The target is an MmcQ/YjbR family DNA-binding protein from Humibacillus sp. DSM 29435.

Target sequence: MKLDQVTEHLSALEGVHQREQGGLLRWTVRGRLVARQLDDDALVIRSGFTEREALIAEHPETFTVAPRFEAHMMVVVELGSASSAAVRGALDAAWSLQTQGRA

Starting nanobody, numbered sequentially along the chain: EVQLVESGGGLVQPGGSLRLSCAASGRTISTYDMGWFRQAPGQEREFVALIDWSGTSTDYSDSAKGRFTISRDNAKNTVYLQMNSLKPEDTGVYFCAAADRIIDEFDYWGQGTQVTVSS

In silico complex, binder last:
């Protein structure tokens, strides 16, 4: 999956704001992170612990957890190997988490 | 551990201005993204403004854009929200919050300062 496809998908989600920070893109909804670039080829996506485990189990070459994120609700995505359906699903789940987790 | 204390709230007429301050202690805020949120009684807390750790990137809610300005002074360990053209709909408790710039979770919250906009 390519970065411009990620941008297109996120821009269609209600209330998503895109920003650039240090030359890397990031997306928030209601001030809360949905996703951001780690580099040209990778994102980090907000992901609940149960969903993160499922993503890694189903797509182990695409979804990983860097040690610094292990205790936090985040998953790393390698875009070059990524299924578009899996990434879109993860982005939608991130949006849902950040719009509902305010309670 | 960061402690955040808001001040500068009060009663103001529509069209007026207020400047909120958020004094941080325990740690410097130089590595934190800082935000302002507000909550009216019976409502969910809502995002108002964010400024990144470097001070070069900001974001605003649609209702705040063009009227409110977030800024930071790392030397004073303080974040500000300048609120202009205030409306009754801006009434609520305003919270300062801090997020680690890598994790992007607002884990630290102040107790809030009341802003009331009433004619």
């Amino acid at each position: 999956m390519k970065l411009d496809q990620v941008t297109e998908h996120l821009s269609a989600l209600e209330g998503v704001h895109q920003r650039e920070q240090g030359g890397l893109l990031r997306w928030t909804v209601r001030g809360r992170l949905v996703a951001r670039q780690l580099d040209d080829d990778a994102l980090v996506i907000r992901s609940g612990f149960t969903e993160r485990e499922a993503l890694i189990a189903e797509h182990p070459e695409t979804f990983t957890v860097a040690p610094r994120f292990e205790a936090h609700m985040m998953v790393v995505v390698e875009l070059g190997s990524a299924s578009s359906a899996a990434v879109r699903g993860a982005l939608d789940a991130a949006w849902s988490l950040q719009t509902q987790g305010r309670a | 551990e960061v402690q955040l204390v808001e001040s500068g709230g009060g009663l103001v007429q529509p069209g007026g201005s207020l400047r909120l301050s958020c004094a941080a202690s325990g740690r410097t805020i130089s590595t934190y993204d800082m935000g302002w949120f507000r909550q009216a009684p019976g409502q969910e807390r809502e995002f108002v403004a964010l400024i990144d750790w470097s001070g070069t990137s900001t974001d605003y809610s649609d209702s705040a854009k063009g009227r409110f300005t977030i800024s930071r002074d790392n030397a004073k360990n303080t974040v500000y929200l300048q609120m202009n053209s205030l409306k009754p709909e801006d009434t609520g408790v305003y919270f300062c919050a801090a997020a680690d710039r890598i994790i992007d979770e607002f884990d630290y919250w102040g107790q809030g300062t009341q802003v009331t906009v009433s004619s």

All structures and binding outcomes here come from computation, not measurement.

The first design is Asp59Tyr/Ile103Pro. The binder's Asp59, in CDR2, hydrogen-bonds to target His17 and rests against Arg19. Its Ile103, in CDR3, lies against target Phe69 and His72 and makes a backbone hydrogen bond to Arg46. This variant is predicted to bind far worse than the start, and no reliable pose emerges. Tyrosine removes a negative charge from a basic surface, while proline constrains a backbone that the interface uses. Either could be responsible.

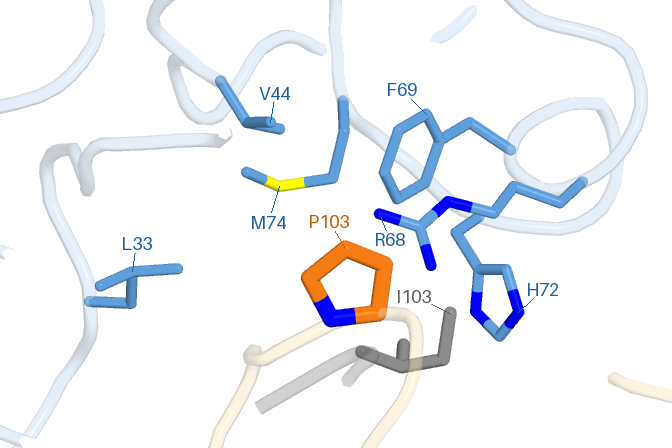
Ile103Pro near target Arg68, Phe69, His72 and Met74, with the old side chain gray, the new one orange and target residues blue. In every panel, a dashed line is a polar contact in that particular model; the discussion ignores those that don't recur across predictions.

Ser54Thr changes a CDR2 residue that has no consistent contact with the target. The computed verdict is a binder equivalent to the start. Threonine only grazes target Gln21, so its extra methyl group seems to have little to do.

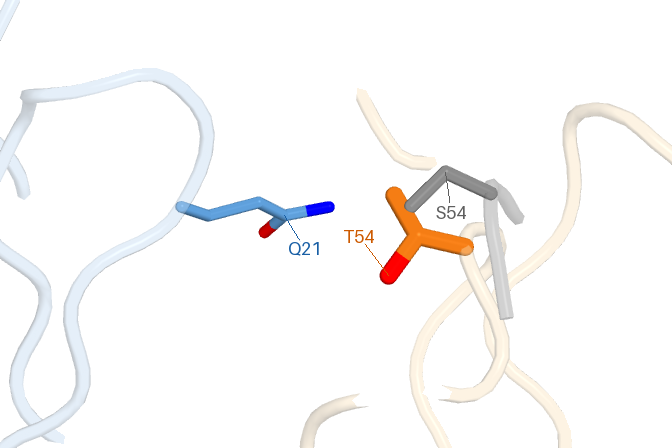
Ser54Thr beside target Gln21.

Phe106Tyr adds a hydroxyl to a CDR3 ring that just brushes target Gly31. All told, this variant is predicted to bind much more strongly, and it becomes the running best. Tyr106 hydrogen-bonds to the backbone of Gly31 and lies against target Arg32. Elsewhere, binder Asp33 gains a hydrogen bond to target Gln21, and binder Leu50 settles against Gly31. The hydroxyl probably ties a loosely placed ring to the target's loop.

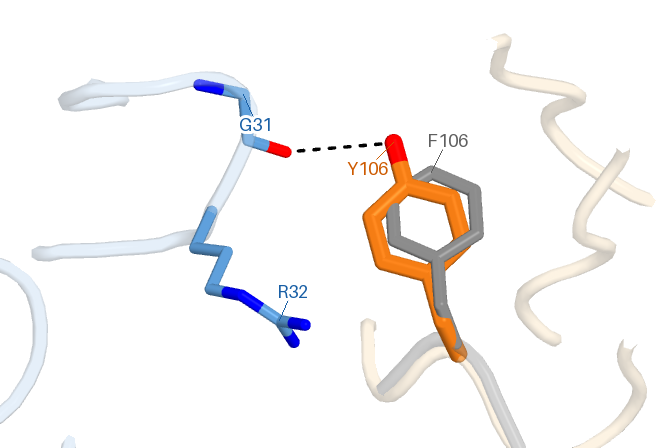
Phe106Tyr with target Gly31 and Arg32.

Asp59Arg reverses the charge of the binder residue that hydrogen-bonds to target His17. Here the prediction is much worse binding than the running best. The nanobody adopts a different pose, with Arg59 against target Phe49, salt-bridged to Glu53 and close to the like charge of Arg52. A long cation is probably a poor match for the original site beside His17 and Arg19, and the new salt bridge does not compensate.

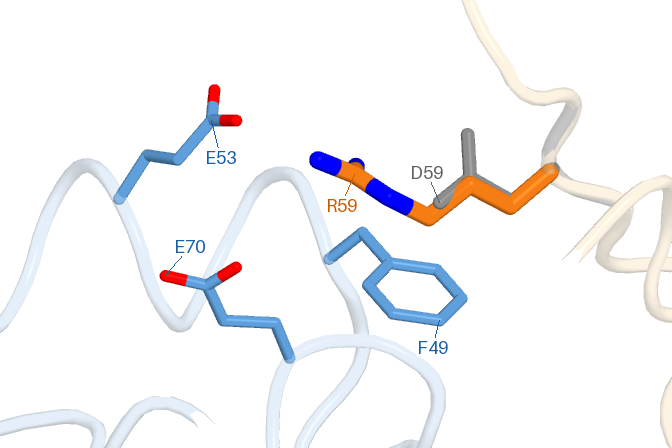
Asp59Arg with target Phe49, Glu53 and Glu70, the old binder laid onto the new pose.

Ser57Arg replaces a small CDR2 residue that hydrogen-bonds to target Arg19. The verdict is a severely impaired binder in the prediction, without a dependable placement on the target. The likely trouble is bulk and positive charge right next to another arginine.

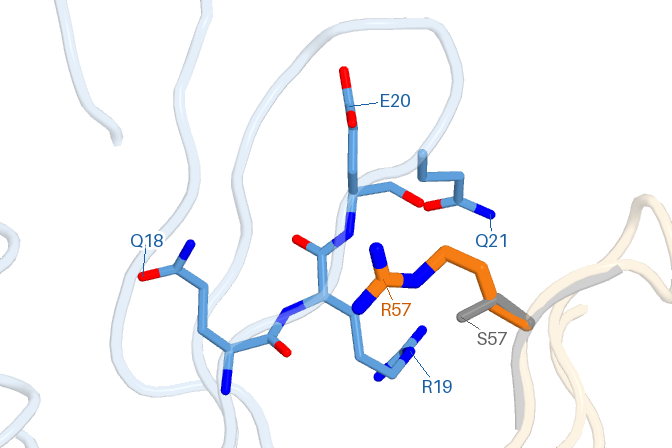
Ser57Arg near target Gln18, Arg19, Glu20 and Gln21, the variant laid onto the earlier design's pose.

Leu50Tyr/Asp52Tyr puts two aromatic rings into CDR2. In the running best, Leu50 sits against target Arg19 and Gly31, and Asp52 lightly contacts Arg19 and Gln21. Overall, the variant is expected to bind more weakly. The pose shifts, bringing Tyr50 against target Arg30 and Gly31, and Tyr52 against His17. Binder Asp33 trades its hydrogen bond to Gln21 for a salt bridge with Arg19, binder Phe47 leaves Gly31 for target Gly101, and binder Ser57 loses its bond to Arg19. The rings may be too large for the original arrangement, though their effects cannot be separated.

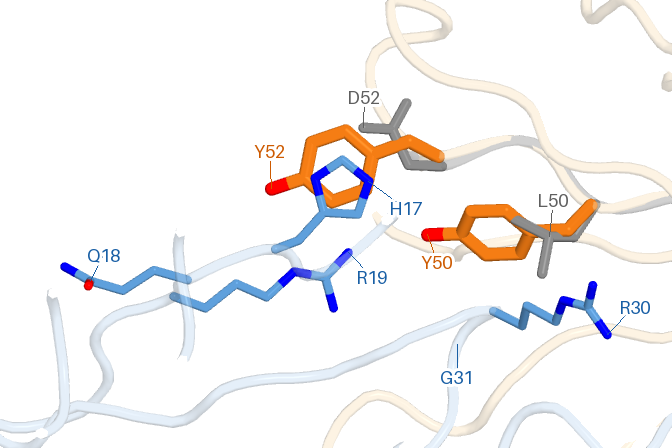
Leu50Tyr/Asp52Tyr with target His17, Arg19, Arg30 and Gly31, the old binder laid onto the new pose.

Ile102Met changes a CDR3 residue whose backbone hydrogen-bonds to target Arg36. This one is predicted to bind about as well as the running best. Methionine keeps the bond, as one might expect of a main-chain contact, and the exact shape of the hydrophobic side chain seems unimportant.

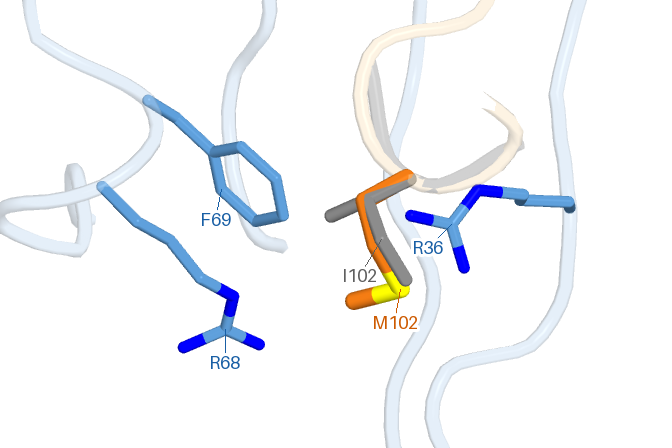
Ile102Met with target Arg36, Arg68 and Phe69.

Leu50Ile/Ser57Gly alters two binder neighbors of target Arg19: the leucine that lies against it and Gly31, and the serine that hydrogen-bonds to it. The computed verdict is a greatly impaired binder. Both new residues merely skim Arg19, and the Gly31 contact and the hydrogen bond are gone. Isoleucine branches closer to the backbone and may fit less well, but this design alone cannot assign the blame.

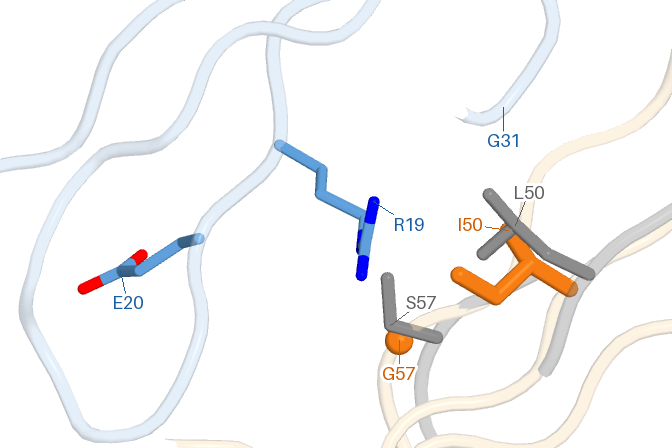
Leu50Ile/Ser57Gly with target Arg19, Glu20 and Gly31.

Thr58Lys puts a positive charge at a CDR2 position in only glancing contact with target Arg19. On balance, predicted binding is no different. Lysine keeps that marginal contact, and binder Asp33 loses its hydrogen bond to Gln21 at no apparent cost. The side chain probably points away from the target, where its charge matters little.

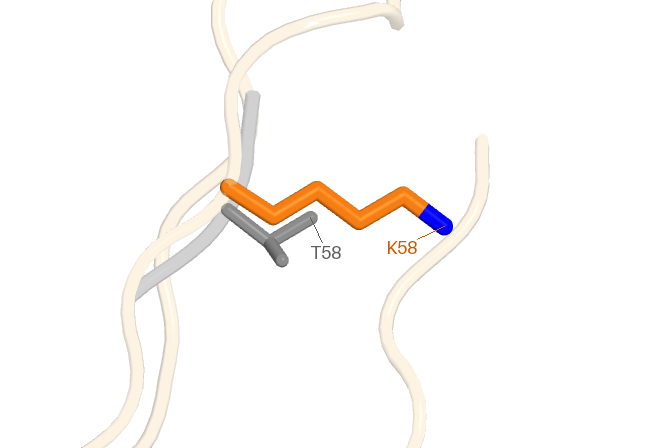
Thr58Lys, with no target residue close enough to be drawn.

Leu50Phe exchanges the binder leucine lying against target Arg19 and Gly31 for an aromatic residue, this time with no accompanying change. The variant is predicted to bind far worse. Phenylalanine still meets Arg19 but no longer Gly31. Hydrophobicity is apparently not enough here, and a flat, rigid ring may not fit the space that leucine occupies.

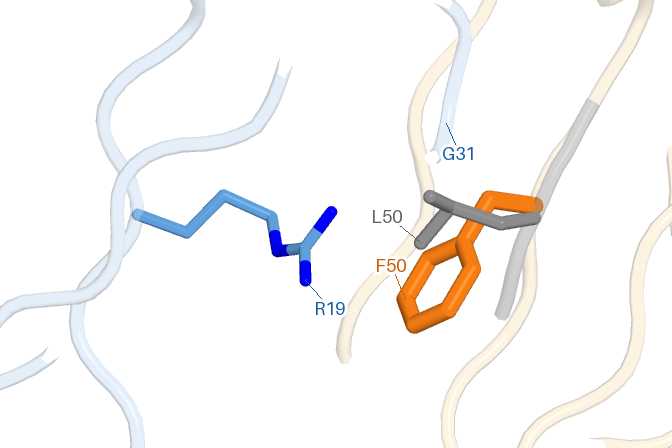
Leu50Phe with target Arg19 and Gly31.

Ile102Gly removes the side chain from the CDR3 residue that bonds to target Arg36 through its backbone. The modelled result is a badly impaired binder with no trustworthy pose. Since methionine is tolerated, the position may need a side chain to restrain the loop or to cover the nearby target surface. Glycine would do neither.

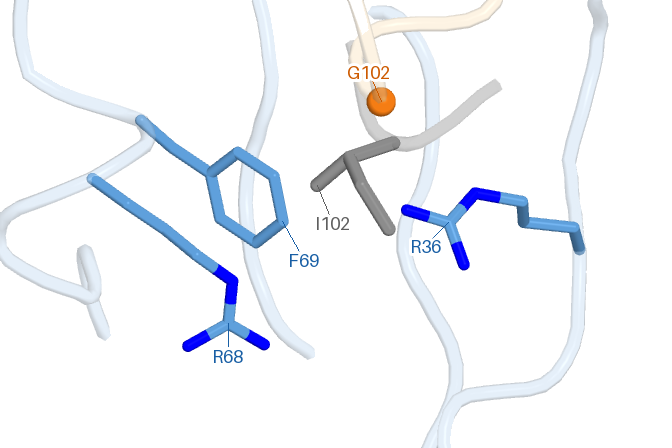
Ile102Gly near target Arg36, Arg68 and Phe69.

Ala99Leu/Asp107Leu changes two CDR3 residues, neither in regular contact with the target. All told, the variant is predicted to bind more strongly, and it becomes the running best, retaining Tyr106. The leucines make no lasting target contact either. Binder Asp59 gains a hydrogen bond to target Thr28, while binder Leu50 loses contact with Gly31, Ile103 with Phe69, and Glu105 its salt bridge with Arg46. These contacts do not explain the improvement. An effect on the shape of CDR3 is possible, but neither leucine can be credited individually.

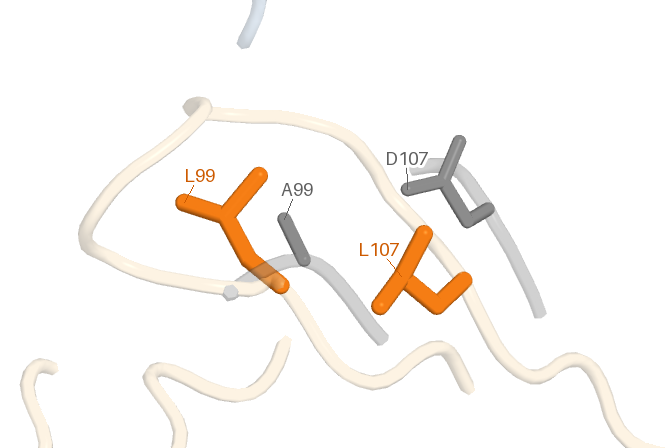
Ala99Leu/Asp107Leu, with no target residue near enough to be drawn.

Ser57Gly now comes alone, at the binder serine that hydrogen-bonds to target Arg19. The prediction is that it binds about the same as the running best. Glycine makes no persistent contact, while the binder's framework Arg45 comes to rest against target Ala103. The serine's bond therefore looks dispensable. That points to Leu50Ile as the likelier problem in the earlier pair, although the background has since changed.

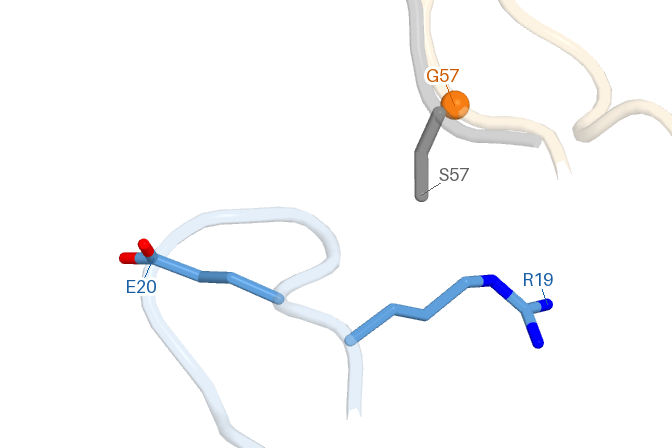
Ser57Gly near target Arg19 and Glu20.

Asp59Asn keeps the size of the binder side chain but removes its charge. The aspartate at this stage hydrogen-bonds to target His17 and Thr28 and lies against His17 and Arg19. The verdict is a large predicted loss of binding, with no well-defined pose. Because so conservative a change fares this poorly, as do the arginine and tyrosine variants, the carboxylate itself is probably what this basic patch needs.

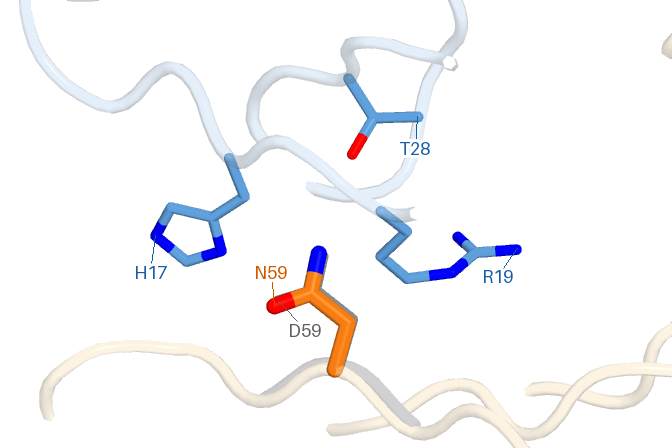
Asp59Asn with target His17, Arg19 and Thr28, the variant laid onto the earlier design's pose.

Arg101Thr shortens and neutralizes a CDR3 residue at the fringe of target Gln21, Arg26 and Arg36. Overall, computed binding is essentially unchanged. Threonine remains in faint contact with the two arginines. Removing a positive charge near them might have helped, but the position seems too peripheral for that to matter.

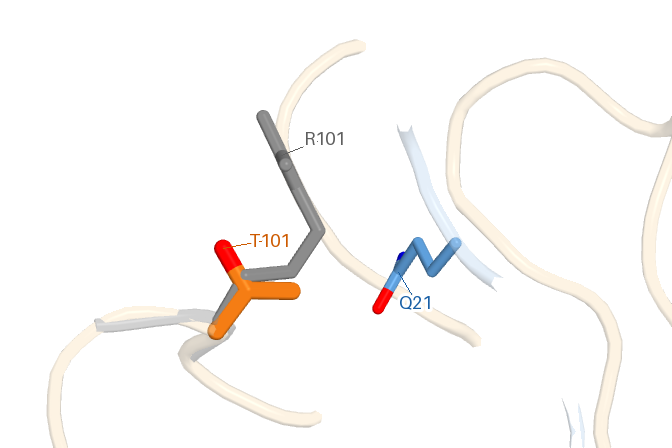
Arg101Thr near target Gln21.

Leu50Gln/Ser57His changes the binder leucine, now only brushing target Arg19, and the serine hydrogen-bonded to that same arginine. This variant is predicted to bind much worse, and it cannot be placed reliably. Glutamine makes a hydrophobic position polar, and histidine adds bulk where only serine and glycine have been tolerated. Either or both may account for the loss.

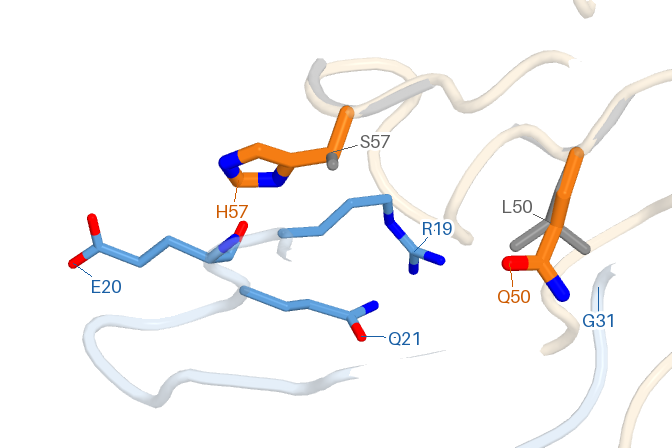
Leu50Gln/Ser57His near target Arg19, Glu20, Gln21 and Gly31, the variant laid onto the earlier design's pose.

Trp53Tyr/Tyr106Phe changes a CDR2 tryptophan that grazes target Gln21 and the CDR3 tyrosine that lies against Gly31 and bonds to its backbone. The computed verdict is an impaired binder. Tyr53 sits more closely against Gln21, but Phe106 has no hydrogen bond and only skims Gly31 and Arg32. Binder Asp59 also loses its bond to Thr28. Given the earlier gain from Phe106Tyr alone, the missing hydroxyl is the likely cause, though Tyr53 may contribute.

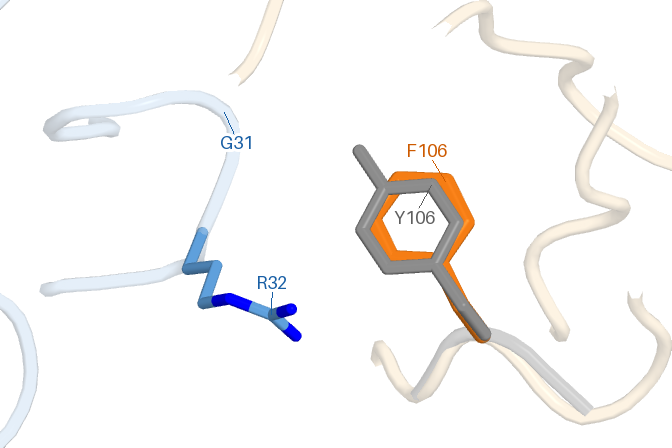
Tyr106Phe with target Gly31 and Arg32.

Tyr106His puts a smaller, polar ring in place of the binder tyrosine bonded to the backbone of target Gly31. All told, it is predicted to bind far more weakly, and no convincing pose is found. Histidine can donate a hydrogen bond, but it probably lacks the reach to make this one, and it offers less hydrophobic surface than tyrosine or phenylalanine.

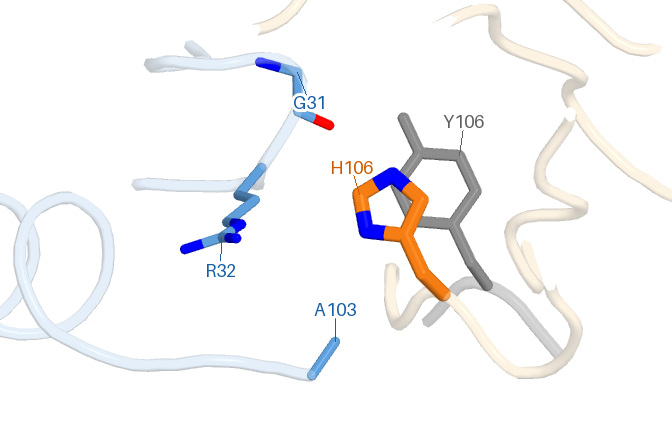
Tyr106His near target Gly31, Arg32 and Ala103.

The best design overall is Ala99Leu/Phe106Tyr/Asp107Leu. It has a confidently modelled interface and is predicted to bind far better than the starting nanobody.

Final sequence: EVQLVESGGGLVQPGGSLRLSCAASGRTISTYDMGWFRQAPGQEREFVALIDWSGTSTDYSDSAKGRFTISRDNAKNTVYLQMNSLKPEDTGVYFCAALDRIIDEYLYWGQGTQVTVSS

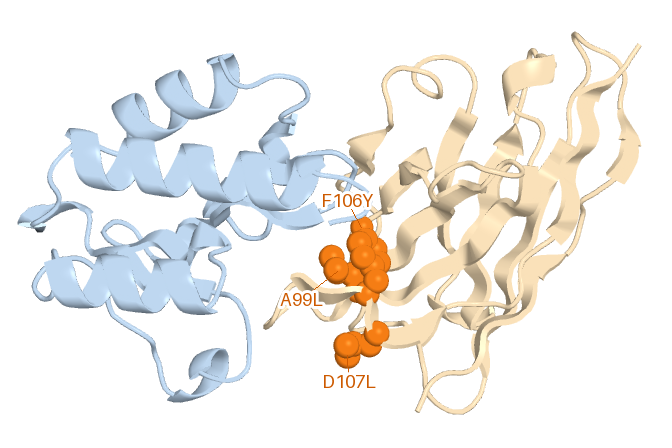
The whole final complex, with the target pale blue, the binder pale orange and the side chains that differ from the start as orange spheres.

The target presents an arginine-rich face, and the predictions favor a binder that meets it with well-placed carboxylates. Binder Asp59 engages target His17, Arg19 and Thr28, and every design that replaces it fares much worse. Binder Asp104 forms salt bridges with target Arg26 and Arg36 and lies against Leu33 and Met74, though it is never varied. Beside it, the backbone of binder residues 102 to 104 hydrogen-bonds to Arg36 and Arg46, with isoleucine or methionine suiting position 102.

At the target's Arg30–Gly31 loop, the predictions favor tyrosine at binder position 106, with the framework's Phe47 also resting against the loop. Near target Arg19, they favor leucine at binder position 50 and a small residue at 57. The leucines at 99 and 107 help as a pair without touching the target, while positions 54, 58 and 101 tolerate the changes tried. The predictions argue against removing the charge at 59, adding bulk at 57, reshaping 50, placing glycine at 102 or giving up the tyrosine at 106. Proline at 103 is suspect too, although it is never tested alone.